Residue replacements in a minibinder against a YheC/D like ATP-grasp protein

The target is the YheC/D like ATP-grasp from Anaerobranca californiensis.

Target sequence: MLLQKKTEGYSIANKTIDKPIEFSAIEEVVGHIKGFSKGYLVQEFIDNKRVGTNFFDIRIYVQKNLWGRWQVTGGISRIAVNKSFITNLVKKVVDFSEPLKGHYCPKLQVDIIDTLETISLQVANILDEKLGPLGELAVDYCIGLNDQPYIIEVNGKPMKTIAKRLQSPTLYNNLYLRPMEYAYYLAKKNNTP

Starting binder sequence: METPEEIWEKYKEKLEKAYKENDEEELSAVLKELAEAVKDYDDEFLDEIASKIASSSFLSFSF

Predicted complex (target, then binder):
């Protein structure tokens, strides 16, 4: 669901309504939302880079390895159906670096990739310390029009099967290998005298 | 079409041998083979295999 402040009011759109619902005052928005039978997460909408007219996100997978250390296993980008603002209506899945090629020179692509990977590892370390022990996470991003990455969501049990849509088996294979490496590490660690 | 138990039974002896021989290259190969054997199953299947590895008795002595 997307809430927008307009020059002269507010609008709400979601994937089940083709046209936005318009409101003139915030109290009407609150009244509309209170009618929902379930809770919602409210977060800032970031106007973001697109592939053509299509919204995309970037998902970075981080997993602990054979030595119990966090590493980036890889990532995907989900490219939404035309005019969708939600990536769960997915037209295409590509390697996470692919959408960057249309927007940035090679040097800046490297810088953005390094930033995404660094932030993802930092998120994993922080959450592992506060909520751990954890063995894997996925961090979802969008790239704002200001060229900055923004975290959309962090997933503690990310779906691995979506990586099958990449055609290359490398990420998909590694997503299955790393949990087994970490399990072996745990077995060894727990038995160290 | 195999159960987690059936797949685990196929690979646990290879994993134990790699551990006993302290063969890191064979260990990596066995884990890779096991991952390939389970990659077409769902995530719950993977979690069960990972749990069997983590609780493996050849890495823990009970007494």
């Amino acid at each position: 669901m997307l809430l927008q402040k307009k020059t002269e009011g507010y609008s709400i759109a979601n994937k089940t309504i083709d046209k936005p619902i318009e409101f003139s005052a915030i109290e009407e928005v609150v009244g509309h939302i209170k009618g929902f039978s379930k809770g919602y997460l409210v977060q800032e909408f970031i106007d973001n880079k697109r592939v053509g007219t299509n919204f995309f996100d970037i998902r970075i997978y981080v997993q602990k390895n054979l030595w119990g250390r966090w590493q980036v296993t890889g990532g995907i980008s989900r490219i939404a159906v035309n005019k969708s603002f939600i990536t769960n209506l997915v037209k295409k899945v590509v390697d996470f670096s692919e959408p960057l090629k249309g927007h940035y020179c090679p040097k800046l692509q490297v810088d953005i990739i390094d930033t995404l990977e660094t932030i993802s590892l930092q998120v994993a370390n922080i959450l592992d310390e506060k909520l751990g022990p954890l063995g894997e996470l996925a961090v979802d991003y969008c790239i704002g029009l200001n060229d900055q990455p923004y975290i959309i969501e962090v997933n503690g049990k990310p779906m691995k099967t979506i990586a099958k849509r990449l055609q290359s088996p490398t990420l998909y294979n590694n997503l299955y290998l790393r949990p087994m490496e970490y399990a072996y590490y745990l077995a060894k660690k727990n038995n160290t005298p | 079409m195999e159960t987690p138990e059936e797949i685990w039974e196929k690979y646990k002896e290879k994993l134990e041998k790699a551990y006993k021989e302290n063969d890191e290259e064979e260990l990596s190969a066995v884990l890779k083979e096991l991952a390939e054997a389970v990659k077409d199953y769902d995530d719950e299947f993977l979690d069960e295999i990972a749990s069997k590895i983590a609780s493996s008795s050849f890495l823990s002595f009970s007494f």

All structures and binding effects described here are computed predictions, not experimental measurements.

In the first trial, the L34Y and K39M variant of the binder is predicted to engage the target less strongly than the starting design. Originally, binder L34 rests on target M180, while binder K39 lies against target Y172 and Y176 and hydrogen bonds to N173. The variant cannot be placed reliably, so its contacts are unknown, although tyrosine may be too bulky beside the methionine. The starting design remains the parent sequence, the best so far and the basis of the next trial.

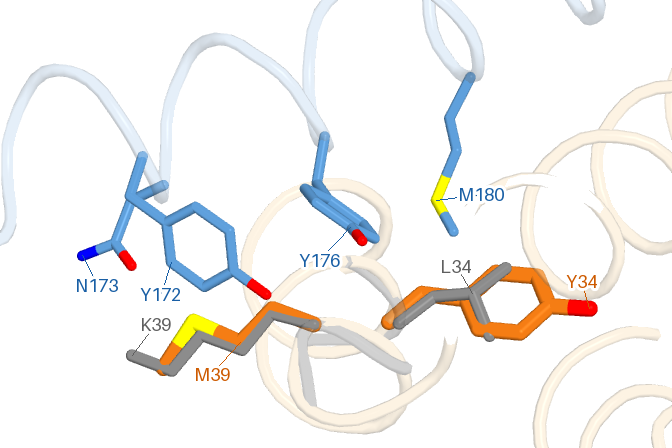
Binder K39M and L34Y with target Y172, N173, Y176 and M180, showing old side chains in gray, new ones in orange and target residues in blue. Only one of the repeated predictions is pictured each time, with dashes for its possible hydrogen bonds; the text follows the consensus of the predictions, so the two can differ.

The second trial changes the binder by E16T, K39A and S57D, and the predicted result is enhanced binding. A39 gives up the hydrogen bond to target N173 but keeps the backbone bond to Y172 and the packing against Y172 and Y176, suggesting that a long side chain is unnecessary here. Positions 16 and 57 make no stable contact before or after. Elsewhere, binder F58 takes over from L59 against target Y184, and binder Y41 loses its backbone bond to target Y176. No single replacement can be credited, and all three enter the parent sequence.

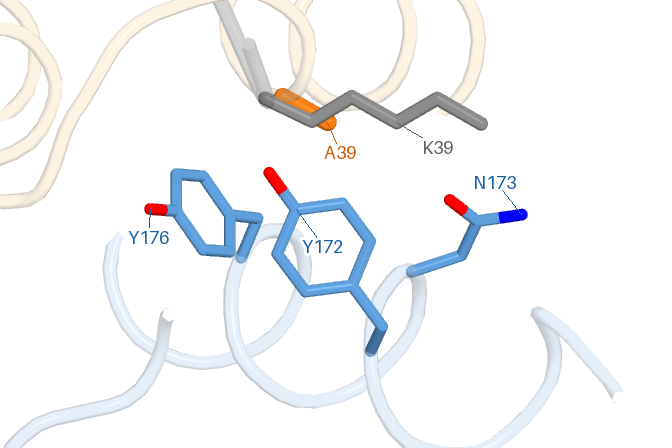
Binder K39A with target Y172, N173 and Y176.

Together, F58S, L59V and S60H make predicted binding far weaker. In this binder loop, S58 loses the contact that phenylalanine has with target Y184. V59 meets target A187 and forms a backbone hydrogen bond to N191, while binder H60 only grazes the target. Exchanging an aromatic ring for a small polar group may be costly, but the trial does not isolate that change.

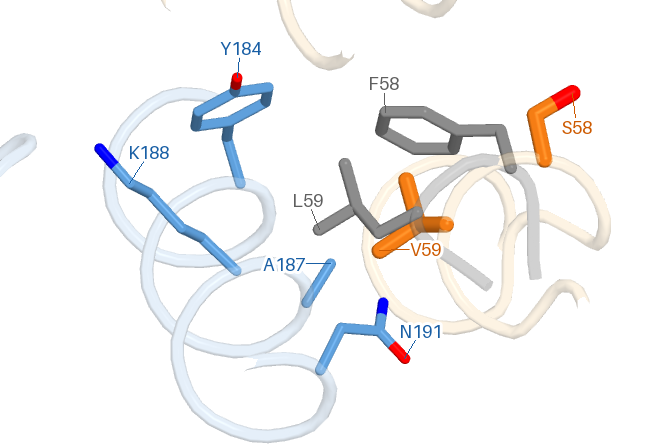
Binder L59V and F58S with target Y184, A187, K188 and N191.

For Y19R, L27F and L59A, computed binding stays about level, and the parent sequence is kept. Binder R19 still lies against target Y184 and adds a hydrogen bond to it, while binder F27 retains Y184 but loses target L66. Position 59 shifts from target N191 to Y184, A187 and K188. Different side chains appear able to cover the target tyrosine, although gains and losses may also cancel.

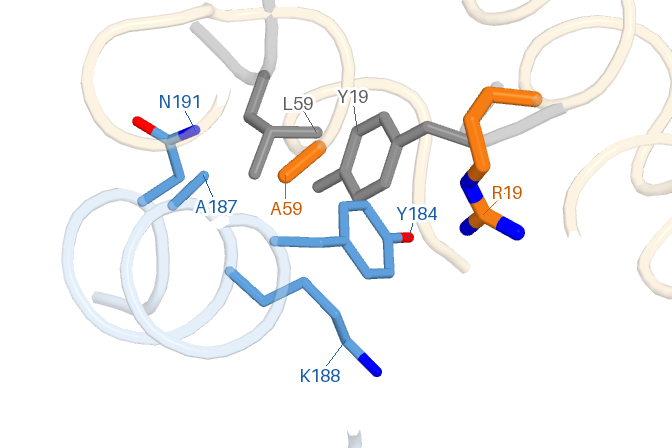
Binder L59A and Y19R with target Y184, A187, K188 and N191.

With L34V, D42E and A54P, the binder is expected to bind much less tightly. In the parent sequence, L34 and A54 sit against target M180 and A183, respectively, while binder D42 is peripheral. No dependable binding geometry emerges for the variant. Proline lacks the backbone NH that stabilizes a helix and may distort the binder's third helix, while the shorter valine may fall short of M180.

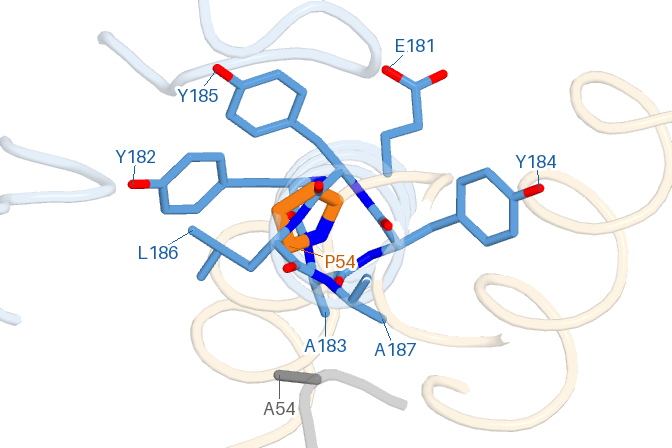
Binder A54P, overlaid on the parent's pose, with target residues E181 through A187.

The L31I and I53T variant is predicted to engage the target far less strongly than the parent sequence. Binder L31 ordinarily contacts target E181, and binder I53 spans target M180, A183 and Y184. The new contacts are uncertain, but threonine is smaller and more polar than isoleucine and would plausibly cover this hydrophobic patch poorly. Branching close to the backbone at position 31 may add to the cost.

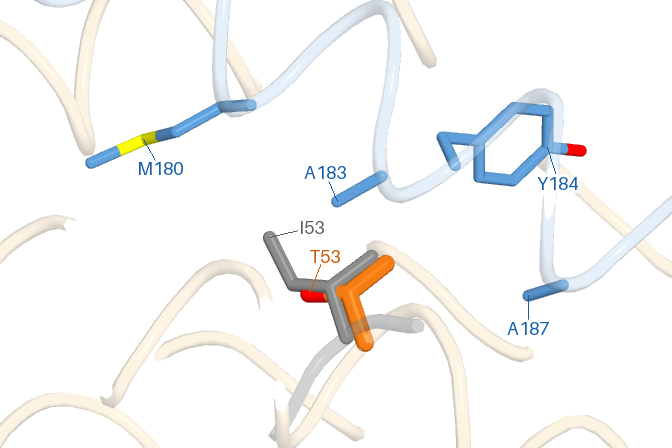
Binder I53T, overlaid on the parent's pose, with target M180, A183, Y184 and A187.

The seventh trial introduces A39F, L46W and D47Y, and modelled binding is severely impaired. In the parent sequence, A39 adjoins target Y172 and Y176, L46 fits among target K160, Y176, P179 and M180, and D47 forms a salt bridge with target K157. Tyrosine removes the charge needed for that bridge, and the other two rings may crowd their sites. The predicted complex is too uncertain to separate these effects.

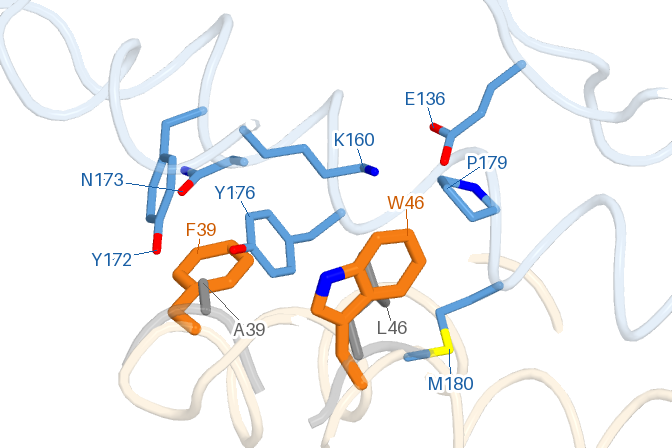
Binder L46W and A39F with target E136, K160, Y172, N173, Y176, P179 and M180.

The pair D43E and L46F makes predicted binding weaker. Binder D43 hydrogen bonds to target Y176 and the backbone of K160, whereas E43 turns to a salt bridge with target K157. Binder F46 keeps target Y176, P179 and M180 but loses K160, and binder V38 leaves M180. New polar contacts from binder A39 and D40 do not make up the difference, perhaps because the larger ring disturbs the close fit of the helices.

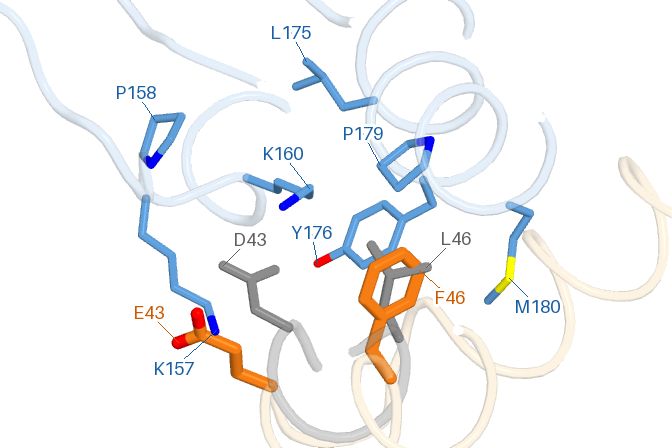
Binder L46F and D43E with target K157, P158, K160, L175, Y176, P179 and M180.

In the case of Y19W, L27Y and D43E, computed binding is essentially unchanged, and none is carried forward. Binder W19 and Y27 both preserve contact with target Y184. Binder E43 now hydrogen bonds to the backbone of target K160 and T161 and forms a salt bridge with K160. Its tolerance here points to L46F as the likelier liability in the preceding trial, although the accompanying replacements differ.

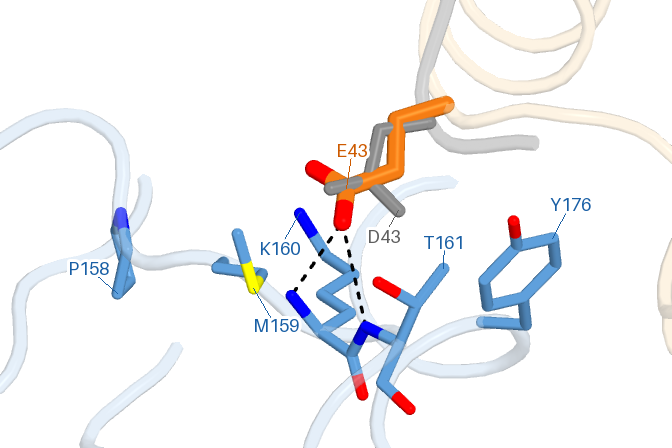
Binder D43E with target P158, M159, K160, T161 and Y176.

With A35G, L59A and S60K, the binder is expected to bind less tightly. Binder A35 nestles against target Y176 and L177, but G35 only brushes Y176 and M180. Binder A59 keeps contact with target N191, which K60 scarcely reaches. Since L59A is tolerated in the fourth trial, suspicion falls on glycine, which removes a packing methyl group and tends to destabilize helices.

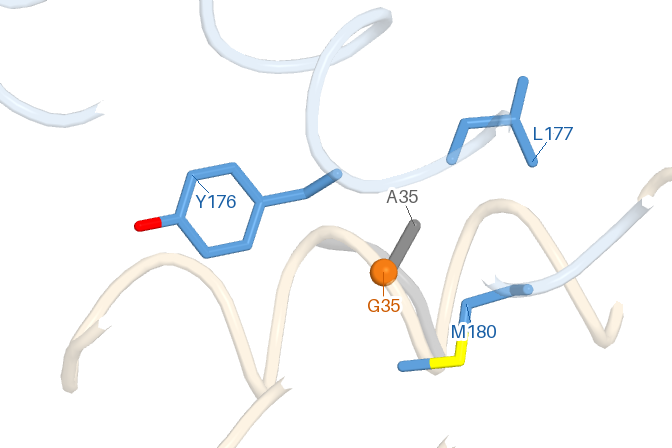
Binder A35G with target Y176, L177 and M180.

The variant carrying K32D, Y41P and I53L is predicted to engage the target much more weakly than the parent sequence, and it finds no well-defined placement. Binder K32 and Y41 have only glancing contacts beforehand, whereas I53 lies on target M180, A183 and Y184. Leucine preserves hydrophobicity there but alters shape, and proline may disrupt the end of the binder's second helix. Either could contribute, as could the charge reversal.

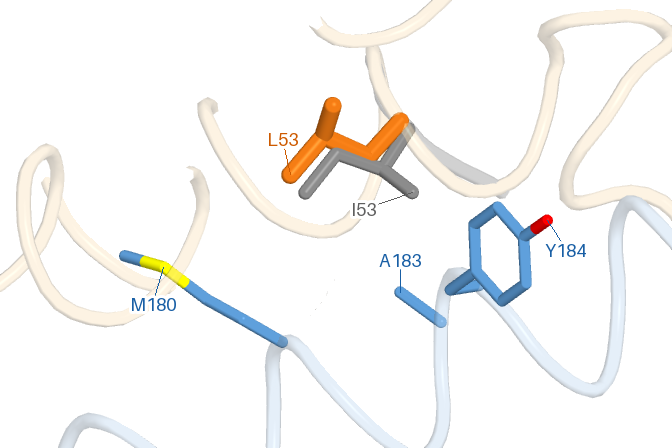
Binder I53L, overlaid on the parent's pose, with target M180, A183 and Y184.

The twelfth trial changes the binder by L31H and A54T, and a large loss of predicted binding follows. The original side chains lie against target E181 and A183, respectively, and their successors cannot be located with confidence. Both replacements bring polar atoms and a different shape to sites held by aliphatic groups, which probably spoils the packing.

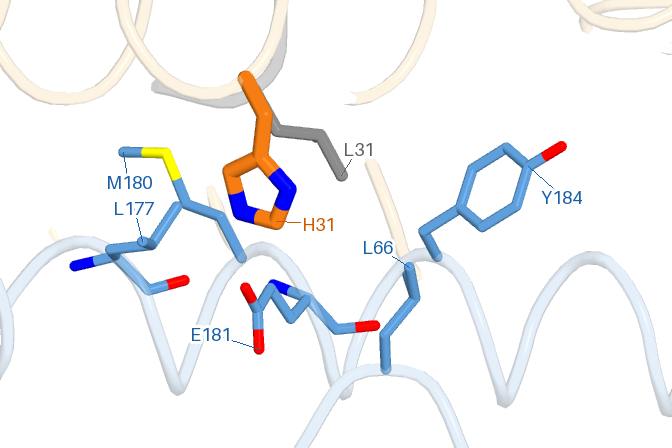
Binder L31H, overlaid on the parent's pose, with target L66, L177, M180, E181 and Y184.

Combining L34R, A35F and Y41I makes modelled binding far weaker. Binder L34 and A35 normally cover target Y176, L177 and M180, with binder Y41 at the margin. The variant yields no trustworthy complex, but a charge at position 34 and a large ring at position 35 seem ill suited to this closely packed, largely nonpolar surface.

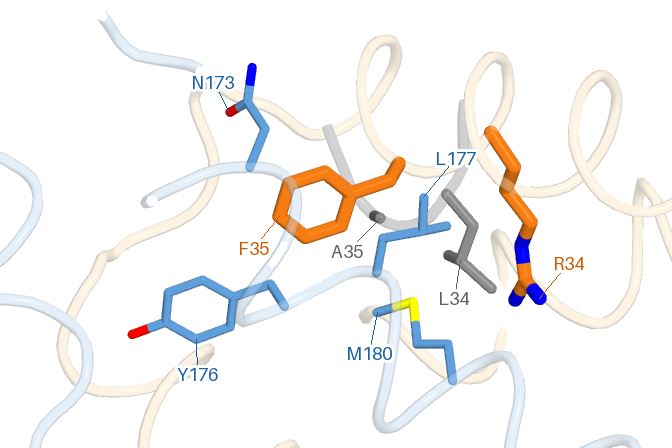
Binder A35F and L34R with target N173, Y176, L177 and M180.

For E44D and F58Y, predicted binding goes up, and both replacements join the parent sequence. Binder position 44 has no persistent contact in either form, and Y58 only skims target Y184 and A187, where F58 rests on Y184. Meanwhile, binder Y19 gains a hydrogen bond to target N191, and binder S56 settles against target A187. The benefit may be indirect, since the replaced residues' own contacts do not explain it.

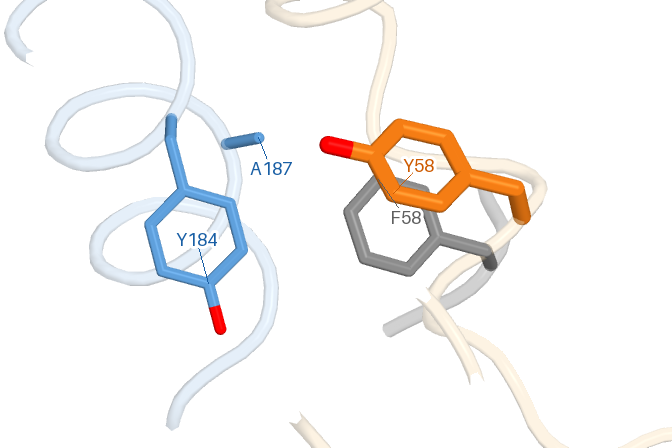
Binder F58Y with target Y184 and A187.

With A35E, Y41V and I49L, the binder is expected to bind far less tightly. In the new parent sequence, A35 contacts target Y176, L177 and M180, I49 also meets M180, and the Y41 backbone hydrogen bonds to target K164. The variant's arrangement is unresolved. Burying glutamate in a space suited to alanine is a plausible cause, although the other replacements may contribute.

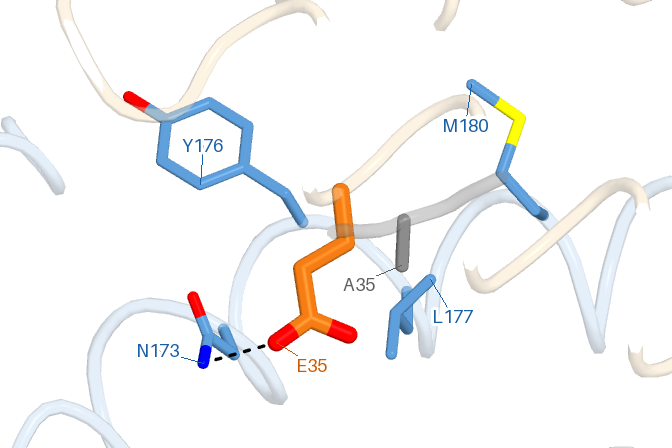
Binder A35E with target N173, Y176, L177 and M180.

The S28N, K32R and S56G variant is predicted to engage the target more strongly, and it becomes the parent sequence. Binder K32 hardly reaches target L177, whereas R32 hydrogen bonds to target N174. Binder position 28 stays in marginal contact with target L66, G56 loosens the contact with target A187, and binder A39 gains packing against target Y176. Arginine's long, hydrogen-donating side chain offers a reasonable explanation, though it is not tested alone.

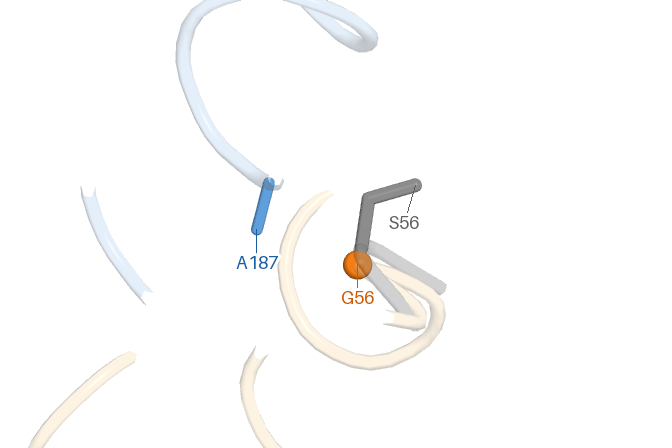
Binder S56G with target A187.

The seventeenth trial introduces L31Q and L59D, and computed binding is greatly impaired. In the parent sequence, L31 lies against target E181, while L59 contacts target A187 and bonds through its backbone to N191. No reliable placement is found for the variant. Both replacements exchange leucine for a polar or charged residue, so lost hydrophobic packing is a likely cause, and neither is retained.

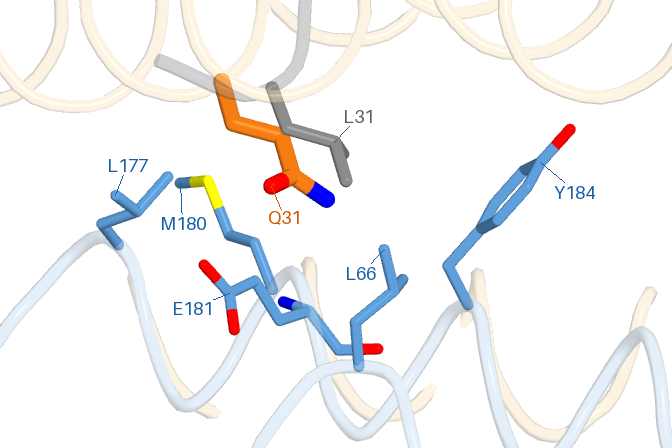
Binder L31Q with target L66, L177, M180, E181 and Y184.

The best design overall is that of the sixteenth trial. It carries E16T, S28N, K32R, K39A, E44D, S56G, S57D and F58Y, has a confidently modelled interface, and is predicted to bind far better than the starting design.

Final binder sequence: METPEEIWEKYKEKLTKAYKENDEEELNAVLRELAEAVADYDDDFLDEIASKIASGDYLSFSF

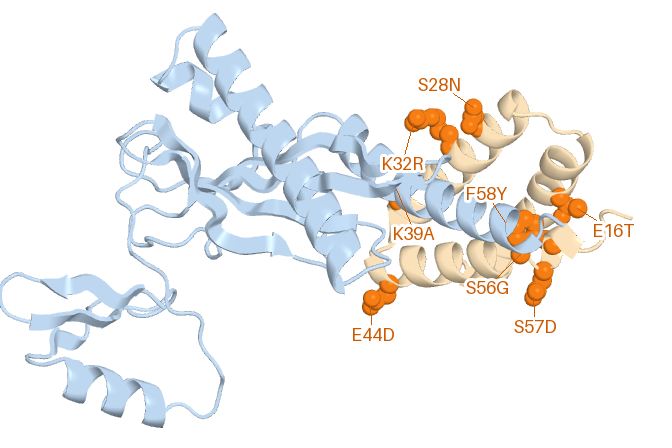
The final complex, with the target in pale blue, the binder in pale orange and side chains that differ from the start as orange spheres.

The predictions favor a binder that covers target Y176, L177, M180, A183 and Y184 with closely fitting aliphatic side chains. Binder L34, V38, L46 and I53 surround M180, L31 lies against target E181, and alanine suits the tight positions 35 and 54. Polar contacts border this core: an acidic residue at binder position 43 meets target K160, D47 pairs with target K157, and R32 reaches target N174. Alanine suffices at binder position 39, where the backbone supplies the hydrogen bond.

Binder positions 19 and 27 appear to accept other large side chains, position 58 seems to prefer an aromatic ring, and position 59 accommodates leucine and perhaps alanine. The predictions disfavor added bulk, polarity or charge in the core, glycine at position 35, and proline in the contacting helices. Even conservative core replacements occur only in variants with weaker predicted binding. Because every trial combines replacements, these preferences remain inferences, but they consistently favor preserving the core and varying its edges.